# Mutations in an antibody Fv modelled against a Pseudomonas DUF1652 protein

The starting design was an antibody Fv placed against a largely helical face of its target, a DUF1652 domain-containing protein from Pseudomonas. All structures and binding effects described here were computed, and only experiments could confirm them.

Target sequence: MFLSALELRNIIESSFLPKRCQCTLTPELSMTIKVYSDRETDHLDLIKTGIDAKHLNGCREINELITELREDMQKRADVQPLHPDRKAL

Starting design: VH: QVQLVQSGAEVKKPGSSVKVSCKASGGIFDVLYISWVRQAPGQGLEWMGGIFTTVGKANYAQKFQGRVTITADESSAYMELSSLRSEDTAVYYCATLTLTKKKTPFEYWGQGTLVTVSS VL: DIQMTQSPSTLSASVGDRVTITCRASQNIYNYLAWYQQKPGKAPNLLIYKASNLQTGVPSRFSGSGSGTEFTLTISSLQPDDLATYYCQQNDNNYTFGQGTKVEVK

Residues are numbered sequentially along each chain, and Fv residues are labelled heavy or light. In CDR-H2, heavy F52 lay against target F2, L3, I11, C59 and I62, and heavy K57 formed a salt bridge with target E7. CDR-H1 met target C59 and N63, while CDR-H3 followed that helix to E71. Light K50 paired with target E64.

## 1. Heavy F29S + heavy L32I

This variant was expected to bind about as well as the starting design, which remained the running best. Heavy position 29 made no steady target contact in either form. Heavy I32 kept the leucine's contact with target N63 but lost C59, suggesting some tolerance for a differently shaped hydrophobic residue.

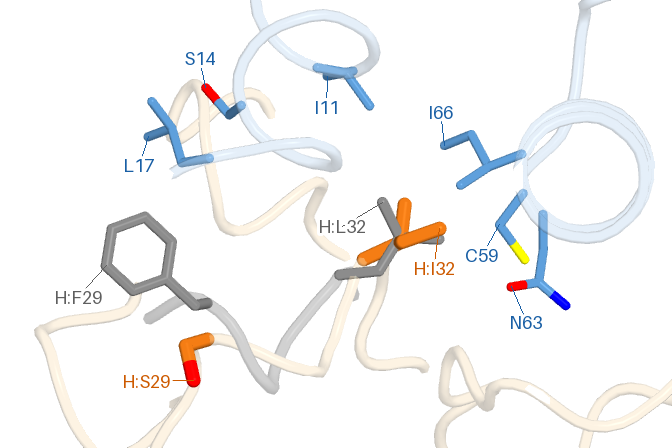
Heavy L32I and F29S with target C59, N63 and nearby residues, showing old side chains in gray, new ones in orange and the target in blue. Dashes in these pictures mark polar contacts in a single prediction; the description keeps to bonds found in a majority of the models.

## 2. Heavy N59L

Predicted binding was essentially unchanged by heavy N59L, and it was not kept. Heavy N59 had rested against target F2, whereas the leucine found no steady partner. Heavy F52 also lost touch with F2, so this target residue probably contributed little.

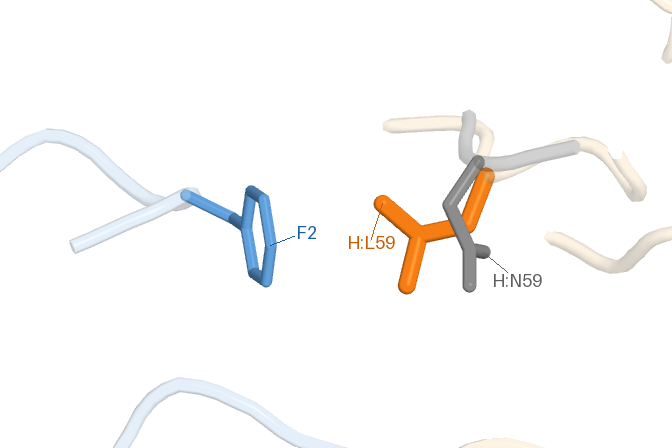
Heavy N59L with target F2.

## 3. Heavy F52A + light Y95F

The pair was expected to make a much weaker binder and was dropped. No reliable bound arrangement emerged. Alanine removed the heavy F52 ring from its hydrophobic patch, whereas light Y95 had only grazed target C59. The lost ring was the likelier cause, although this variant could not separate the two.

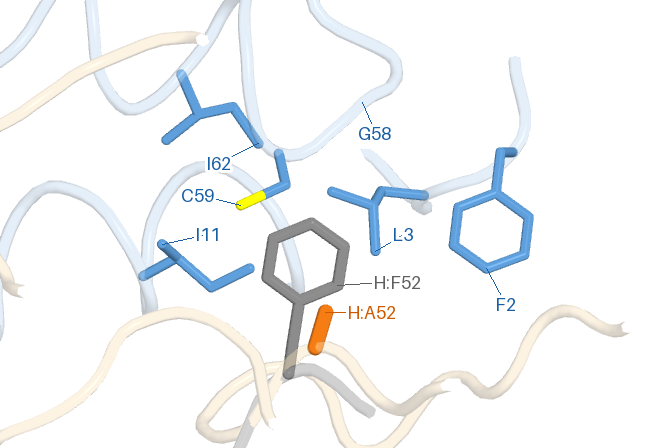
Heavy F52A overlaid on the earlier pose, with target F2, L3, I11, C59 and I62.

## 4. Light Y95F

Alone, light Y95F gave what was expected to be a stronger binder, and it became the running best. This CDR-L3 ring now packed against target C59, although heavy K57 lost its packing with target E7. Removing the hydroxyl probably suited the nonpolar cysteine. The result also pointed to heavy F52A as the liability in variant 3.

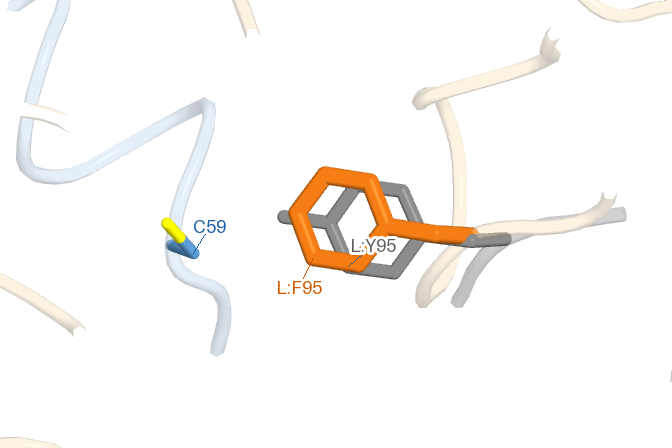
Light Y95F with target C59.

## 5. Heavy Y33I + heavy T54V

A stronger binder was predicted, and both mutations were carried forward. Heavy I33 preserved the tyrosine's contact with target C59. Heavy T54 had only brushed target N10, I11 and S14, while the similarly sized but nonpolar valine settled against S14. Elsewhere, heavy K102 gained contact with target E68, and light Y32 a hydrogen bond to target E64. Neither mutation could be credited individually.

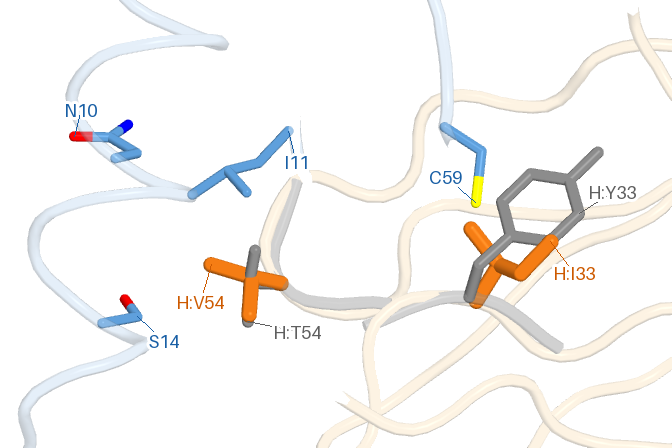
Heavy T54V and Y33I with target N10, I11, S14 and C59.

## 6. Light Y32H

With light Y32H, the Fv was expected to be a far weaker binder than the running best. This CDR-L1 tyrosine had packed against and hydrogen-bonded to target R60 and E64, and the variant could not be placed with confidence. Histidine is shorter and lacks the hydroxyl, so it probably could not bridge these charged residues.

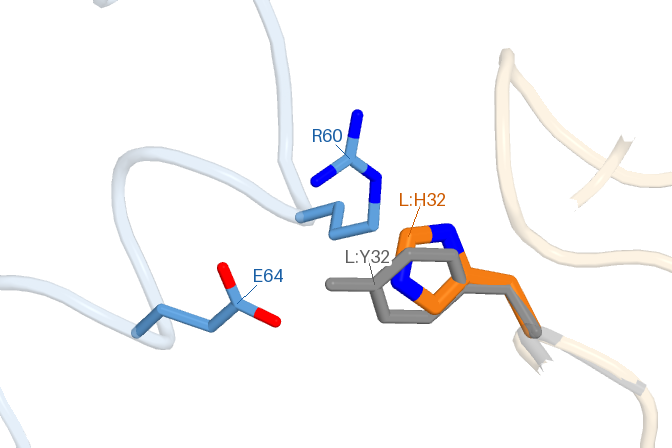
Light Y32H overlaid on the earlier pose, with target R60 and E64.

## 7. Heavy F52L + heavy K102T + light Y32H + light F95P

This combination was also expected to be a much weaker binder and was discarded. Its binding mode was uncertain. It removed the heavy F52 and light F95 rings and the salt bridge from heavy K102 to target E71. Since light Y32H was already damaging alone, little could be learned about the other mutations.

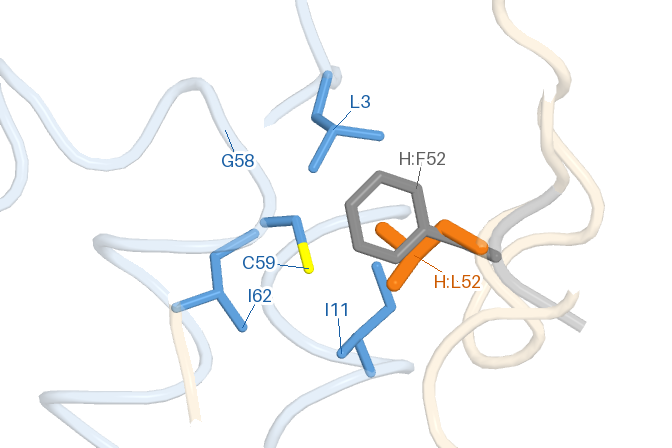
Heavy F52L overlaid on the earlier pose, with target L3, I11, C59 and I62.

## 8. Heavy I33F

Heavy I33F was expected to yield a weaker binder, so the isoleucine stayed. Both side chains packed against target C59, but the salt bridge between heavy D30 and target R70 disappeared. The bulkier ring may have shifted CDR-H1, though its own contacts did not explain the decline.

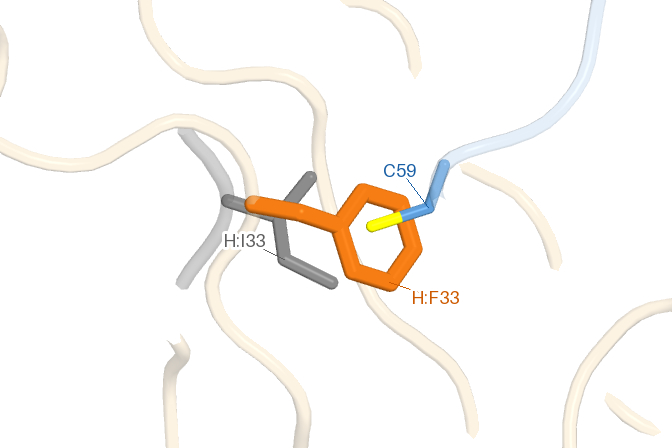
Heavy I33F with target C59.

## 9. Heavy K102Y

The prediction for heavy K102Y was a far weaker binder, and it was set aside. The CDR-H3 lysine had lain along target E64 and E68 and paired with E71. Tyrosine touched target T67 and E71 but offered no positive charge to this acidic stretch. Heavy D30 and L99 also lost their polar links to target R70, and L99 its contact with target N63, suggesting a wider disturbance.

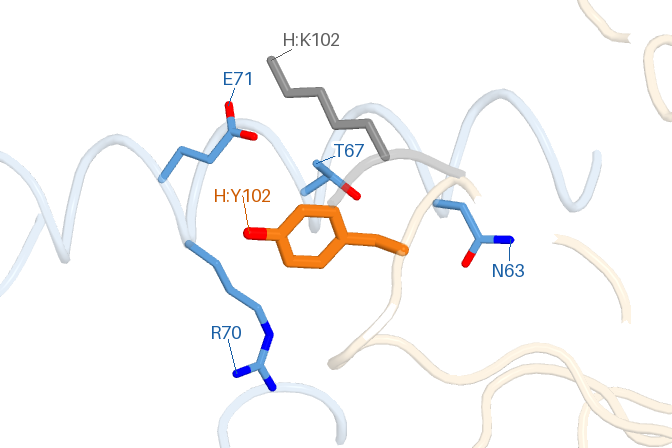
Heavy K102Y, with the earlier binder overlaid on the new pose, and target N63, T67, R70 and E71.

## 10. Heavy K57P + light D92E

Together these were expected to produce a much weaker binder, leaving the running best in place. No dependable pose was found. Heavy K57 had contacted target L3 and paired with E7, while light D92 had held target R60 through a salt bridge and a backbone hydrogen bond. Proline removes the charge and constrains the backbone, and glutamate lengthens the acidic side chain. Either could have been responsible.

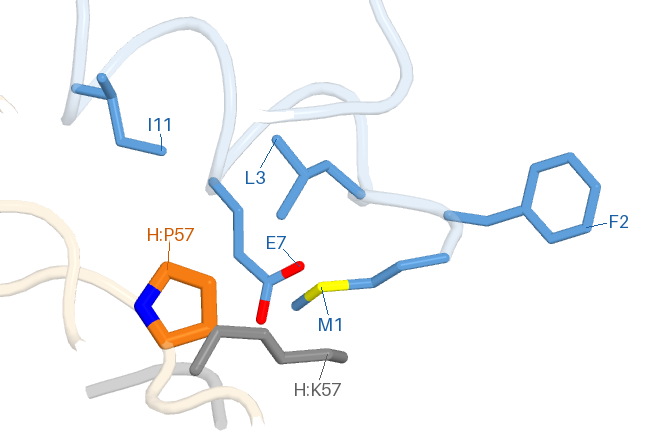
Heavy K57P with target L3, E7 and nearby residues.

## 11. Heavy K102P

A weaker binder was expected from heavy K102P, which was not retained. Proline reached only target T67, giving up the lysine's contacts with the glutamates, and heavy L99 again left target N63. Both single replacements here removed the positive charge, supporting a role for it, although charge alone did not explain why tyrosine fared worse.

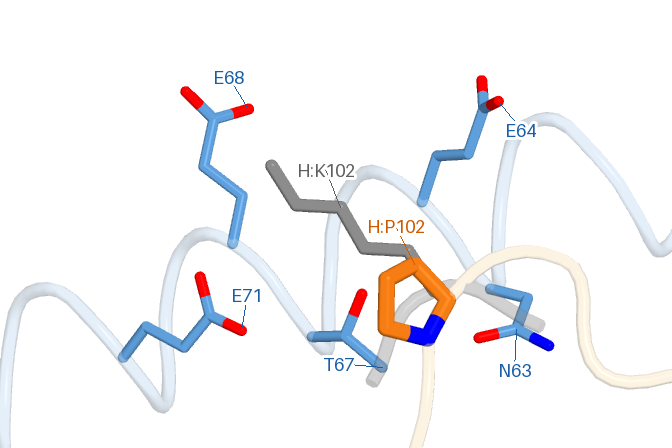
Heavy K102P with target E64, T67, E68 and E71.

## 12. Heavy F52L

On its own, heavy F52L was expected to make a far weaker binder and was rejected. The ring had spanned target L3, I11, C59 and I62, and with leucine the complex could not be modelled confidently. Taken with the alanine variant, this suggested that the patch needed a broad, flat side chain as well as hydrophobicity.

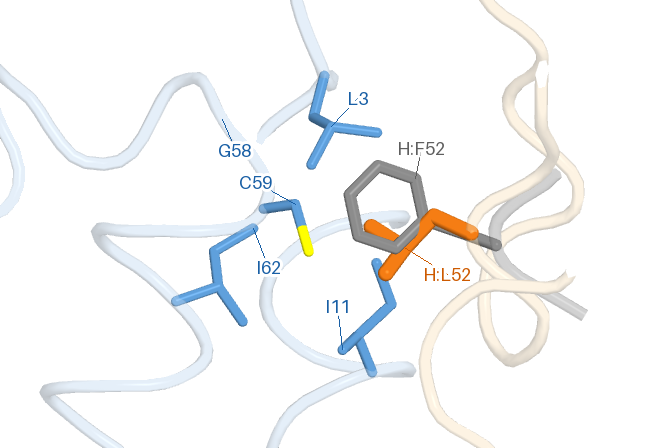
Heavy F52L overlaid on the earlier pose, with target L3, I11, C59 and I62.

## 13. Heavy L32K

The heavy L32K variant was expected to be a much weaker binder, so leucine was kept. It had nestled against target C59, I62 and N63, whereas lysine left the pose unresolved. Isoleucine had been tolerated in variant 1, so the likely cost was burying a charge against an uncharged surface.

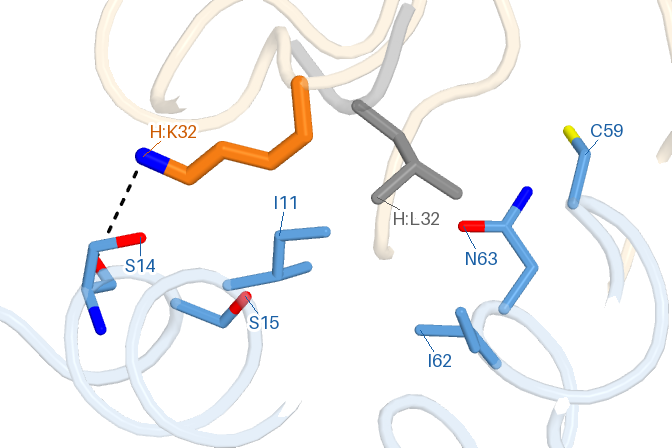
Heavy L32K with target C59, I62, N63 and nearby residues.

## 14. Light N91D + light D92Y

No clear change in binding was predicted, and neither mutation was adopted. Light position 91 stayed at the fringe of target R60. Light Y92 kept the backbone hydrogen bond to R60 and exchanged the salt bridge for packing, while light Y32 lost its hydrogen bond to that arginine. The gains and losses may have cancelled.

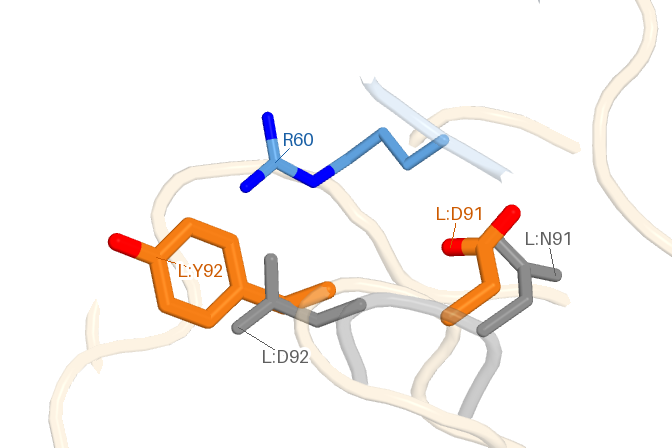
Light D92Y and N91D with target R60.

## 15. Heavy I33F + heavy K57H + heavy P105A + light D92Y

This variant was expected to be a stronger binder and became the running best. Heavy H57 kept contact with target L3 and E7, replaced the salt bridge with a hydrogen bond, and reached target M1. Heavy F33 remained on target C59. Heavy position 105 had no steady contact before or after, but neighbouring heavy T104 gained a hydrogen bond to target N63. Light Y92 and Y32 behaved as in variant 14. No single mutation could be credited, and heavy I33F had been unfavourable alone, so its effect was either outweighed or dependent on context.

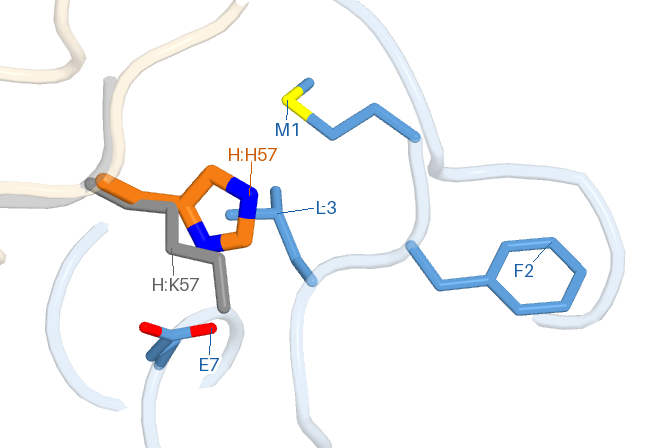
Heavy K57H with target M1, F2, L3 and E7.

## What the predictions favor against this target

Variant 15 was the best design overall, with a confidently modelled interface, and was expected to be a far stronger binder than the start. It carried heavy Y33F, T54V, K57H and P105A, with light D92Y and Y95F.

Final design: VH: QVQLVQSGAEVKKPGSSVKVSCKASGGIFDVLFISWVRQAPGQGLEWMGGIFTVVGHANYAQKFQGRVTITADESSAYMELSSLRSEDTAVYYCATLTLTKKKTAFEYWGQGTLVTVSS VL: DIQMTQSPSTLSASVGDRVTITCRASQNIYNYLAWYQQKPGKAPNLLIYKASNLQTGVPSRFSGSGSGTEFTLTISSLQPDDLATYYCQQNYNNFTFGQGTKVEVK

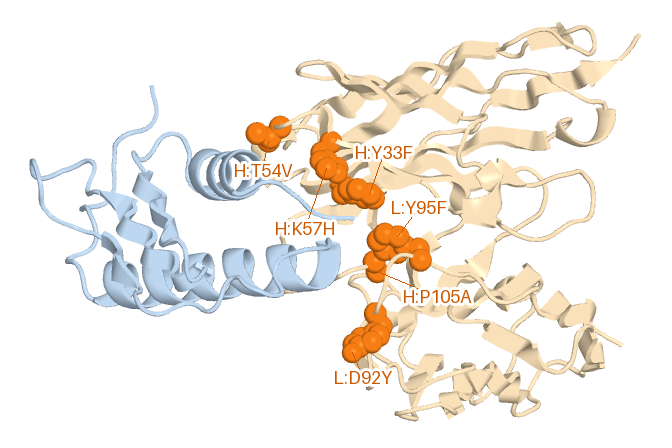
The final complex, with the target in pale blue, the Fv in pale orange and side chains that differ from the start as orange spheres.

The predictions favored a hydrophobic centre over target L3, I11, C59 and I62, supplied by phenylalanine at heavy 52, an uncharged aliphatic residue at heavy 32 and phenylalanine at light 95. Around it, they favored lysine at heavy 102 facing target E64, E68 and E71, and tyrosine at light 32 against target R60 and E64. Valine at heavy 54, histidine at heavy 57 and tyrosine at light 92 were supported only in combinations.

The changes to avoid were shrinking heavy F52, placing lysine at heavy 32, removing the charge of heavy K102 and replacing light Y32 with histidine. Proline at heavy 57 remained suspect but was never tested alone.